# A helical minibinder against a Burkholderiales winged helix-turn-helix regulator

The starting design was a 76-residue minibinder that lay with its second and fourth helices against a winged helix-turn-helix transcriptional regulator from Burkholderiales. None of these binders was made or tested, and all structures and binding effects are predictions.

Target sequence: MTARRSRSGGARLPYDGELFFKLVRVVNLTARPFVETLARRHKLSLNEWRVMIVLASHPGSAAHEIADVTGLDKMSVSRAIAALGRHDRISRRPDPQDARRTLLELNAAGRRIYQAIGISGREREAQLFAGIGADDKAELERLIDRLVAAVETPR

Starting binder: PDFEEVLEKFKSVYGDAETRFAEIVFEGLKENGLEEEEEEFVELLEELEEEGDLSPEEVYDKVEAFFDEAEARQNQ

Predicted structure:
């Protein structure tokens, strides 16, 4: 039997040895500490973080544009925007082309938090790979890039 | 009731931070086309203004409860 055999005492689960589900498991296990850190350290929900990503990339987005880009439901977006405003992480201005619309962007405090989360993410990545040599990490990155290219290629 | 009229009364009771927060909530609901929730939020602001003795944290908690209820109905 290959390394893909289940360790559950003789029965092989359909997804237990599959590389894809091992990747999913790594992502899920690393995501839990990230979500907990968002809440504890920054008073952010995951949806608030997703909105911050959009505003960092597209300053001057309106609420419905944020909903479109994230694919989040409109109530969740409205709630996340309100929470970011409550904690003074965004600024608002009327749209000069439609005064009924409000354009949003991260303010200085929001940008500092956005950058801090990025730095913390690099630290978590470093810890994840601490037992993995630089050559193996580079090879893994190269293989992941090839997988991304394969998924994005129309055929 | 008209949001601008209700907000002016709310401003007379609560601080700038609470008023700015109420504006952000209303704007988000309106821009996302959430008309029923928009009306319900305006009614909430009237209730909060009539009470008039809530701390900022109590105001935020009431709005969090509004969002909880609205999201629960949305999944019906």
């Amino acid at each position: 039997m290959t390394a893909r055999r289940s360790r559950s005492g003789g029965a092989r689960l359909p997804y237990d040895g599959e590389l894809f589900f091992k990747l999913v498991r790594v992502v899920n296990l690393t995501a839990r500490p990230f979500v907990e850190t968002l809440a504890r350290r920054h008073k952010l929900s995951l949806n608030e973080w997703r909105v911050m990503i959009v505003l960092a990339s597209h300053p001057g987005s309106a609420a419905h544009e944020i909903a479109d880009v994230t694919g989040l439901d409109k109530m969740s977006v409205s709630r996340a925007i309100a929470a970011l405003g409550r904690h003074d992480r965004i600024s608002r201005r009327p749209d000069p082309q439609d005064a009924r619309r409000t354009l949003l962007e991260l303010n200085a405090a929001g940008r500092r938090i956005y950058q801090a989360i990025g730095i913390s993410g690099r630290e978590r990545e470093a810890q994840l790979f601490a037992g993995i040599g630089a050559d193996d990490k580079a090879e893994l990155e190269r293989l992941i890039d090839r997988l991304v290219a394969a998924v994005e290629t129309p055929r | 009731p008209d949001f601008e009229e209700v907000l002016e009364k709310f401003k007379s009771v609560y601080g700038d931070a609470e008023t700015r927060f109420a504006e952000i909530v209303f704007e988000g609901l309106k821009e996302n086309g959430l008309e029923e929730e928009e009306e319900e939020f305006v009614e909430l602001l009237e209730e909060l203004e009539e009470e008039g003795d809530l701390s900022p944290e109590e105001v935020y908690d009431k709005v969090e409860a509004f969002f909880d209820e609205a999201e629960a109905r949305q999944n019906q």

Binder helix 2 ran along the target helix carrying Lys74 to Arg86 and reached across to target Arg92 and Thr102 on the neighbouring strands. From helix 4, binder Phe67 rested on that same target helix, while binder Glu64, Asp68 and Glu71 formed salt bridges with target Arg79.

## Helix 1

The first design changed binder Ser12 to Glu, at a position with no lasting contact with the target. The variant was predicted to bind about as well as the starting design, which remained the current lead. The glutamate also stayed clear of the target, so its charge presumably had little to act on.

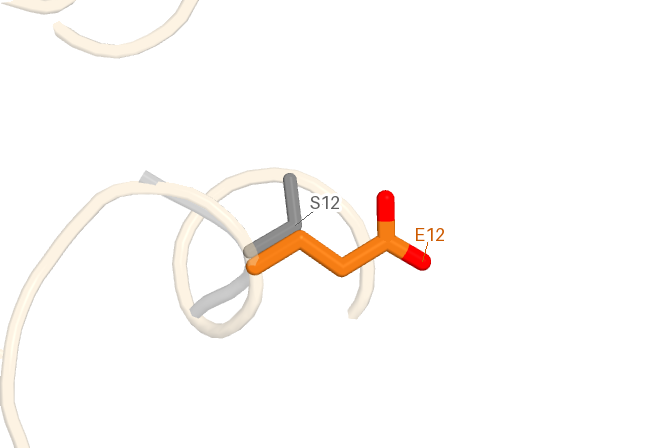
Binder Ser12 to Glu, with the old side chain gray and the new one orange; target residues, blue in close-ups, are too distant to appear here. In every panel, a dashed line is a polar contact in that particular model; the text counts only contacts that most of the models share.

## Where helices 2 and 4 meet the target

Binder Asn32, at the end of helix 2, touched target Ala63 and Lys74 and hydrogen-bonded to the Lys74 backbone and to target Ser78. The next design changed Asn32 to His. Its modelled grip loosened, and the replacement was dropped. Histidine kept the packing and a backbone hydrogen bond with target Lys74, but both it and binder Gly28 lacked the earlier bonds to target Ser78. The polar ring probably offered too little in return.

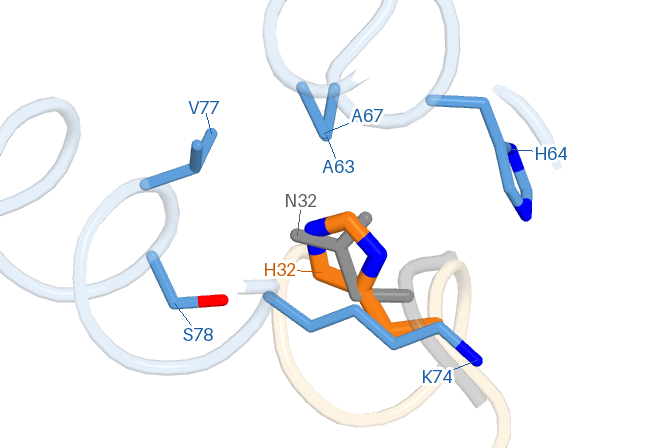
Binder Asn32 to His, beside target Ala63, Lys74 and Ser78.

Binder Gly28, whose backbone made a hydrogen bond to target Ser78, was then changed to His. In sum, this was a large predicted setback, and glycine stayed. The variant could not be placed reliably on the target. Glycine lets helices approach closely, and there was probably no room for a ring between them.

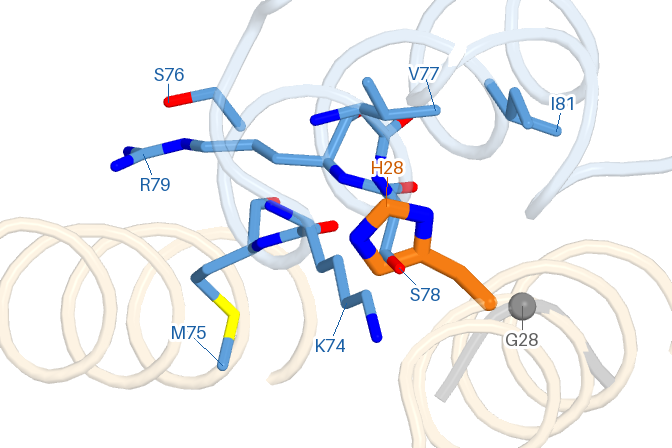
Binder Gly28 to His, overlaid on the earlier pose near target Lys74, Ser78 and Ile81.

On helix 4, binder Tyr60 lay against target Arg86 and was replaced by Gln. Put simply, the binder was expected to stick far less tightly, so tyrosine was retained. Glutamine still touched the arginine, but contacts were lost on helix 2, including the salt bridge from binder Glu23 to target Arg92. The broad aromatic ring may have helped seat the whole binder, though the local contacts do not explain so large a loss.

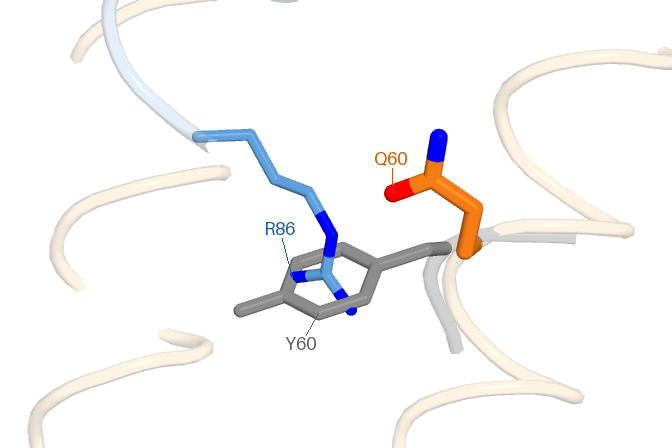
Binder Tyr60 to Gln, next to target Arg86.

The next design combined binder Glu23 to Gln with Glu27 to Asp. Both glutamates had formed salt bridges with target Arg92, and Glu27 also touched target Thr102. The prediction placed this design above the current lead, and both replacements were carried forward. Gln23 now rested against the arginine, while Asp27 kept the salt bridge and the threonine contact.

Elsewhere, binder Val25 reached target Ala82, binder Asn32 bonded to the backbone of target His64, and binder Asp61 paired with target Arg86. Some contacts lapsed, including that of binder Leu29 with target Met75. This suggested a small resettling of the interface, which could not be assigned to either replacement alone.

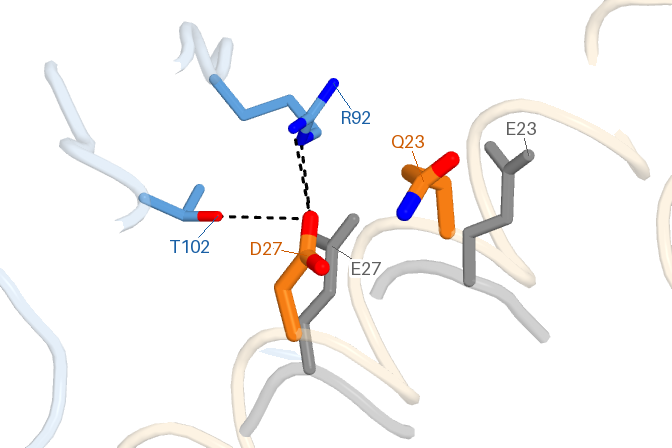
Binder Glu23 to Gln and Glu27 to Asp, with target Arg92 and Thr102.

Binder Val25, now touching target Ala82, was changed to Tyr. This variant was predicted to bind far less avidly than the current lead and was set aside. No dependable bound arrangement emerged. A space that suited valine was probably too tight for tyrosine.

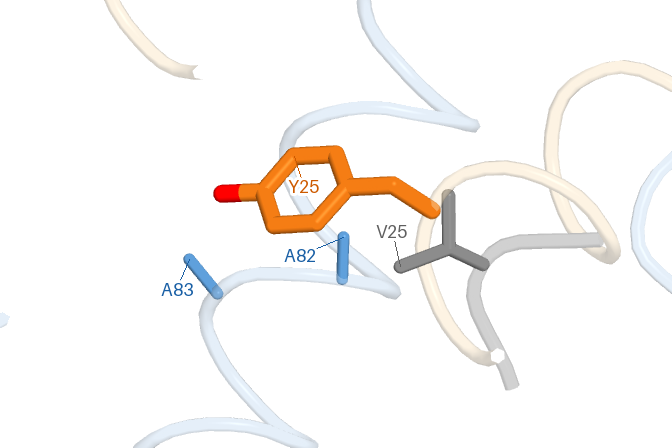
Binder Val25 to Tyr, near target Ala82 and Ala83.

In the current lead, binder Asn32 touched target Ala63 and Lys74 and hydrogen-bonded to target Ser78 and the backbones of target His64 and Lys74. The binder was altered by Asn32 to Leu. Its predicted grip tightened, and this design became the current lead. Leucine nestled against target Ala63, Lys74, Val77 and Ser78 and kept a backbone hydrogen bond with Lys74. The wider nonpolar packing apparently outweighed the lost hydrogen bonds, including the one from binder Gly28 to target Ser78.

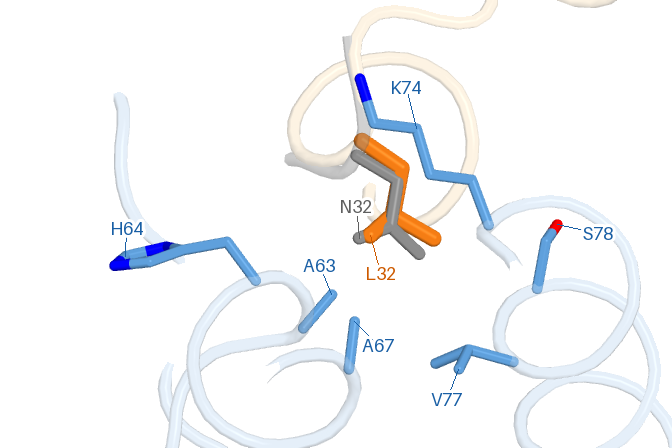
Binder Asn32 to Leu, among target Ala63, Lys74, Val77 and Ser78.

## Around target Arg79 and Arg86

Binder Phe21 to Ala came together with Glu38 to Gln. The phenylalanine had covered target Ala82 and Arg86, whereas the glutamate, on helix 3, made no persistent contact. The pair amounted to a computed setback and was not kept. Neither new residue engaged the target, and the salt bridges that binder Glu57 and Asp61 made to target Arg86 in the current lead disappeared. Loss of the ring, which may have steadied that arginine, was the likelier cause, although it was not examined alone.

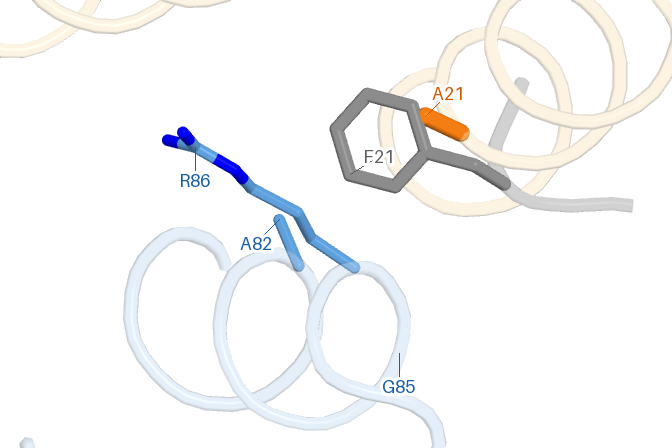
Binder Phe21 to Ala, opposite target Ala82, Gly85 and Arg86.

Binder Glu64, a salt-bridge partner of target Arg79, was shortened to Asp. In plain terms, the binder was predicted to stick much as before, and the current lead stood. Aspartate preserved the bridge and added a backbone hydrogen bond with the same arginine, whose flexibility probably accommodated either length of acid.

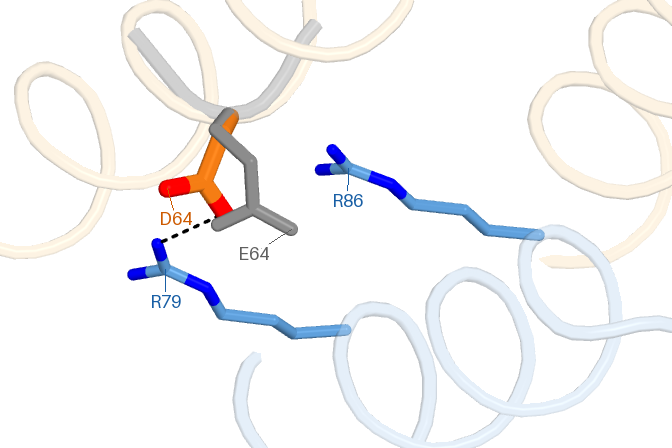
Binder Glu64 to Asp, with target Arg79 and Arg86.

Another design paired binder Glu57 to Gln with Glu64 to Phe. These acids had been bridged to target Arg86 and Arg79, respectively. The calculation put the design about level with the current lead, and neither replacement was adopted. Gln57 hydrogen-bonded to target Arg86, Phe64 spread over target Arg79, Ala82, Ala83 and Arg86, and binder Asp61 lost its salt bridge. New packing may have roughly repaid the lost charge pairing.

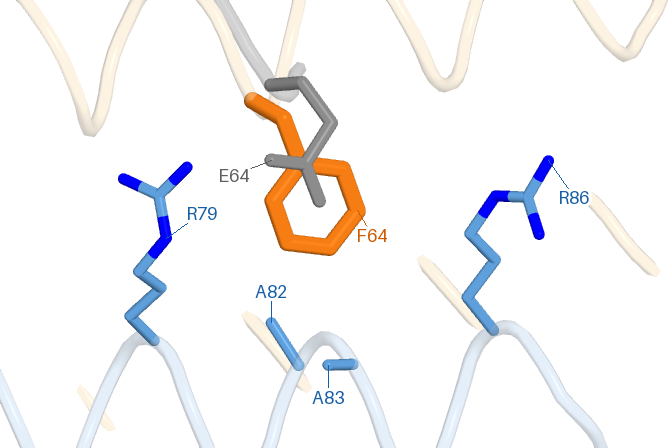
Binder Glu64 to Phe, with target Arg79, Ala82, Ala83 and Arg86.

Binder Phe67 sat among target Met75, Ser78, Arg79 and Ala82. The Phe67 to Tyr variant was expected to bind much less avidly than the current lead and was discarded. The binder shifted on the target, leaving the tyrosine without a stable contact and breaking the bridge from binder Glu57 to target Arg86. Tyrosine adds only a hydroxyl, so the site probably lacked either the room or a hydrogen-bond partner for it.

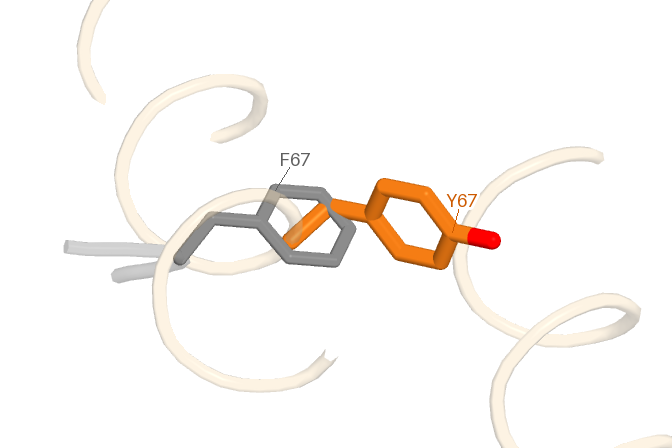
Binder Phe67 to Tyr, with the earlier binder overlaid on the new pose and no target residue near enough to draw.

## Along helix 2

Binder Asp27 formed a salt bridge with target Arg92 and both touched and hydrogen-bonded to target Thr102. The next design changed Asp27 to Tyr. Its modelled grip was essentially unchanged, so aspartate stayed. The ring lay against the same target residues without the polar bonds. Binder Phe21 and Ile24 gained contacts with target Gly85 and Ile90, respectively, while binder Gln23 left the arginine. Packing again seemed able to stand in for a charge pair.

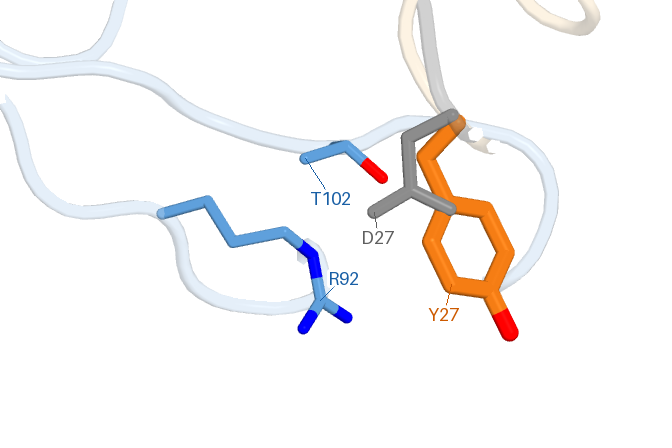
Binder Asp27 to Tyr, beside target Arg92 and Thr102.

Binder Gln23, resting on target Arg92, was then returned to Glu. The predicted result was a neutral change, and glutamine was kept. The original salt bridge came back, but an exposed ion pair often gains little over contact with water. Removing this charge therefore seemed unlikely to explain the earlier paired gain by itself.

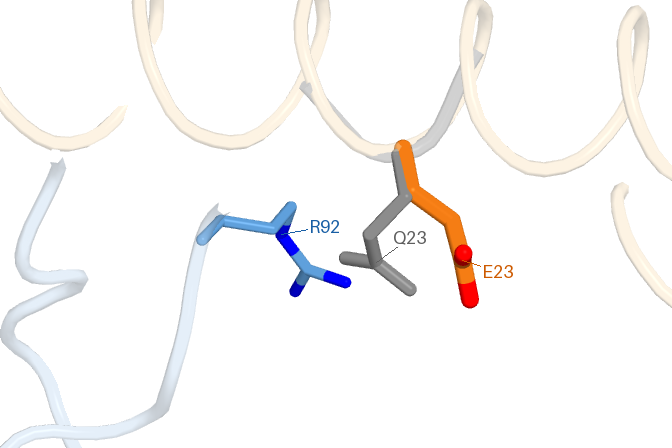
Binder Gln23 to Glu, next to target Arg92.

Binder Gln23 to Asn shortened the same neighbour of target Arg92. Simply put, the binder was expected to hold on about as before, and the current lead was unchanged. Asparagine still touched the arginine, suggesting that exact length mattered little here.

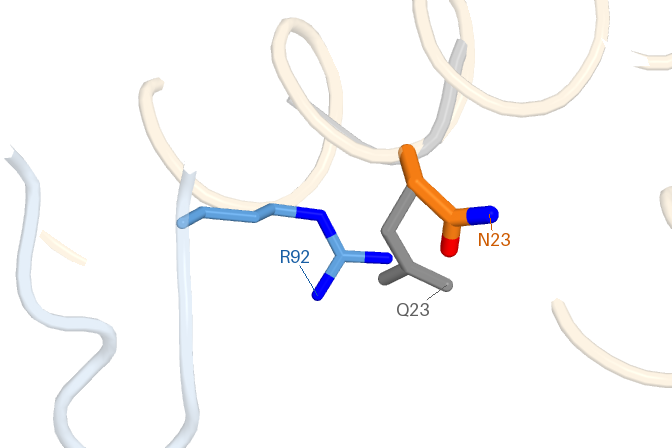
Binder Gln23 to Asn, next to target Arg92.

Binder Leu32, in contact with target Ala63, Lys74, Val77 and Ser78, was replaced by Phe. Modelling placed this design roughly level with the current lead, which kept its leucine. The ring reached target His64 and Ala67 but gave up target Ser78 and the backbone bond with Lys74. Other helix 2 contacts were traded too, with binder Leu29 regaining target Met75 and binder Val25 leaving target Ala82. The patch apparently accepted a larger hydrophobic group without rewarding it.

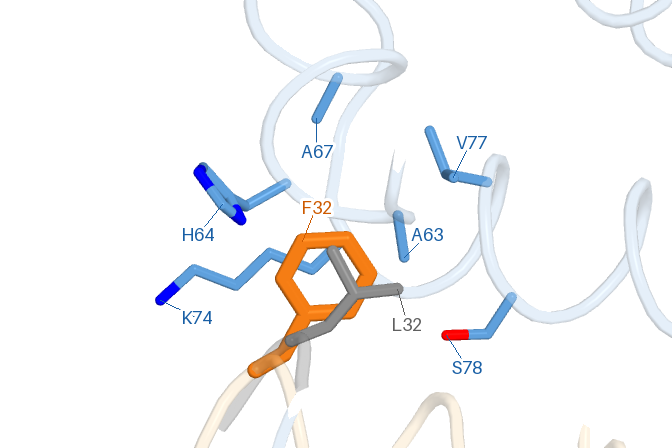
Binder Leu32 to Phe, among target Ala63, His64, Ala67, Lys74 and Val77.

Binder Arg20 to Asn was combined with Asp27 to Glu. Arg20 had no regular partner on the target, while Asp27 engaged target Arg92 and Thr102. The variant was predicted to bind about as well as the current lead and was not carried forward. Asn20 only grazed target Arg92, and Glu27 preserved the aspartate's salt bridge and hydrogen bond. Either acid seemed to serve, which left the source of the earlier paired gain unresolved.

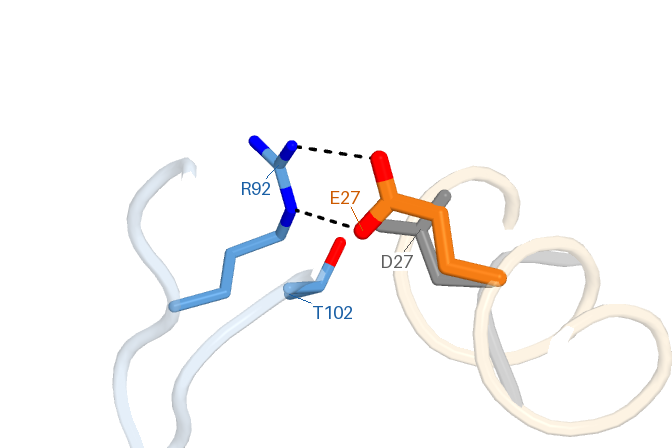
Binder Asp27 to Glu, with target Arg92 and Thr102.

## The acidic face of helix 4

Binder Asp68 formed a salt bridge with target Arg79, and a further design changed Asp68 to Leu. The computed grip loosened greatly, and aspartate was retained. The variant had no trustworthy placement from which to read contacts. A plausible explanation is that leucine removed an important charge partner and put a nonpolar group beside the arginine's charged tip.

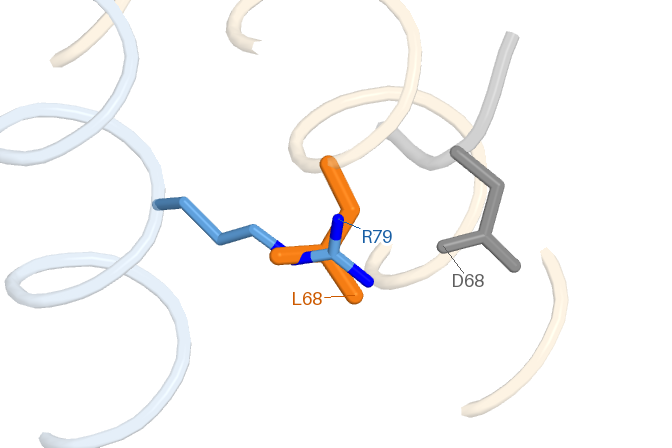
Binder Asp68 to Leu, overlaid on the earlier pose beside target Arg79.

## The whole interface

The best design overall carried Glu23 to Gln, Glu27 to Asp and Asn32 to Leu. It was predicted to bind better than the starting design, and its interface was modelled with confidence.

Final binder: PDFEEVLEKFKSVYGDAETRFAQIVFDGLKELGLEEEEEEFVELLEELEEEGDLSPEEVYDKVEAFFDEAEARQNQ

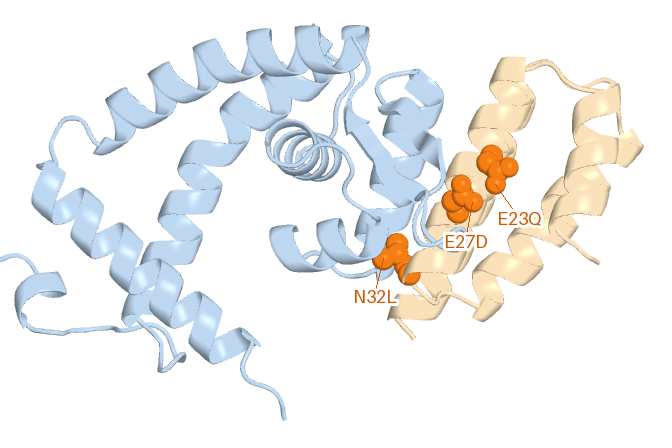
The final complex, with the target pale blue, the binder pale orange and the side chains that differ from the start shown as orange spheres.

The predictions favor a binder that fits closely along the target helix from Lys74 to Arg86. Binder position 32 prefers a hydrophobic side chain, Leu or Phe, against target Ala63, Lys74 and Val77. Phenylalanine suits binder position 67, over target Met75 to Ala82. Binder Tyr60, and probably Phe21, should keep their rings beside target Arg86.

They also favor acidic partners for the target's arginines, most clearly binder Asp68 at target Arg79. Other positions are more forgiving: binder 23 accepted Gln, Glu or Asn, and binder 27 and 64 accepted either acid or an aromatic ring, in some cases alongside a second replacement. The changes to avoid, on these predictions, are bulky rings at binder Gly28 and Val25, histidine at 32, glutamine at 60, a hydroxyl on Phe67 and leucine in place of Asp68.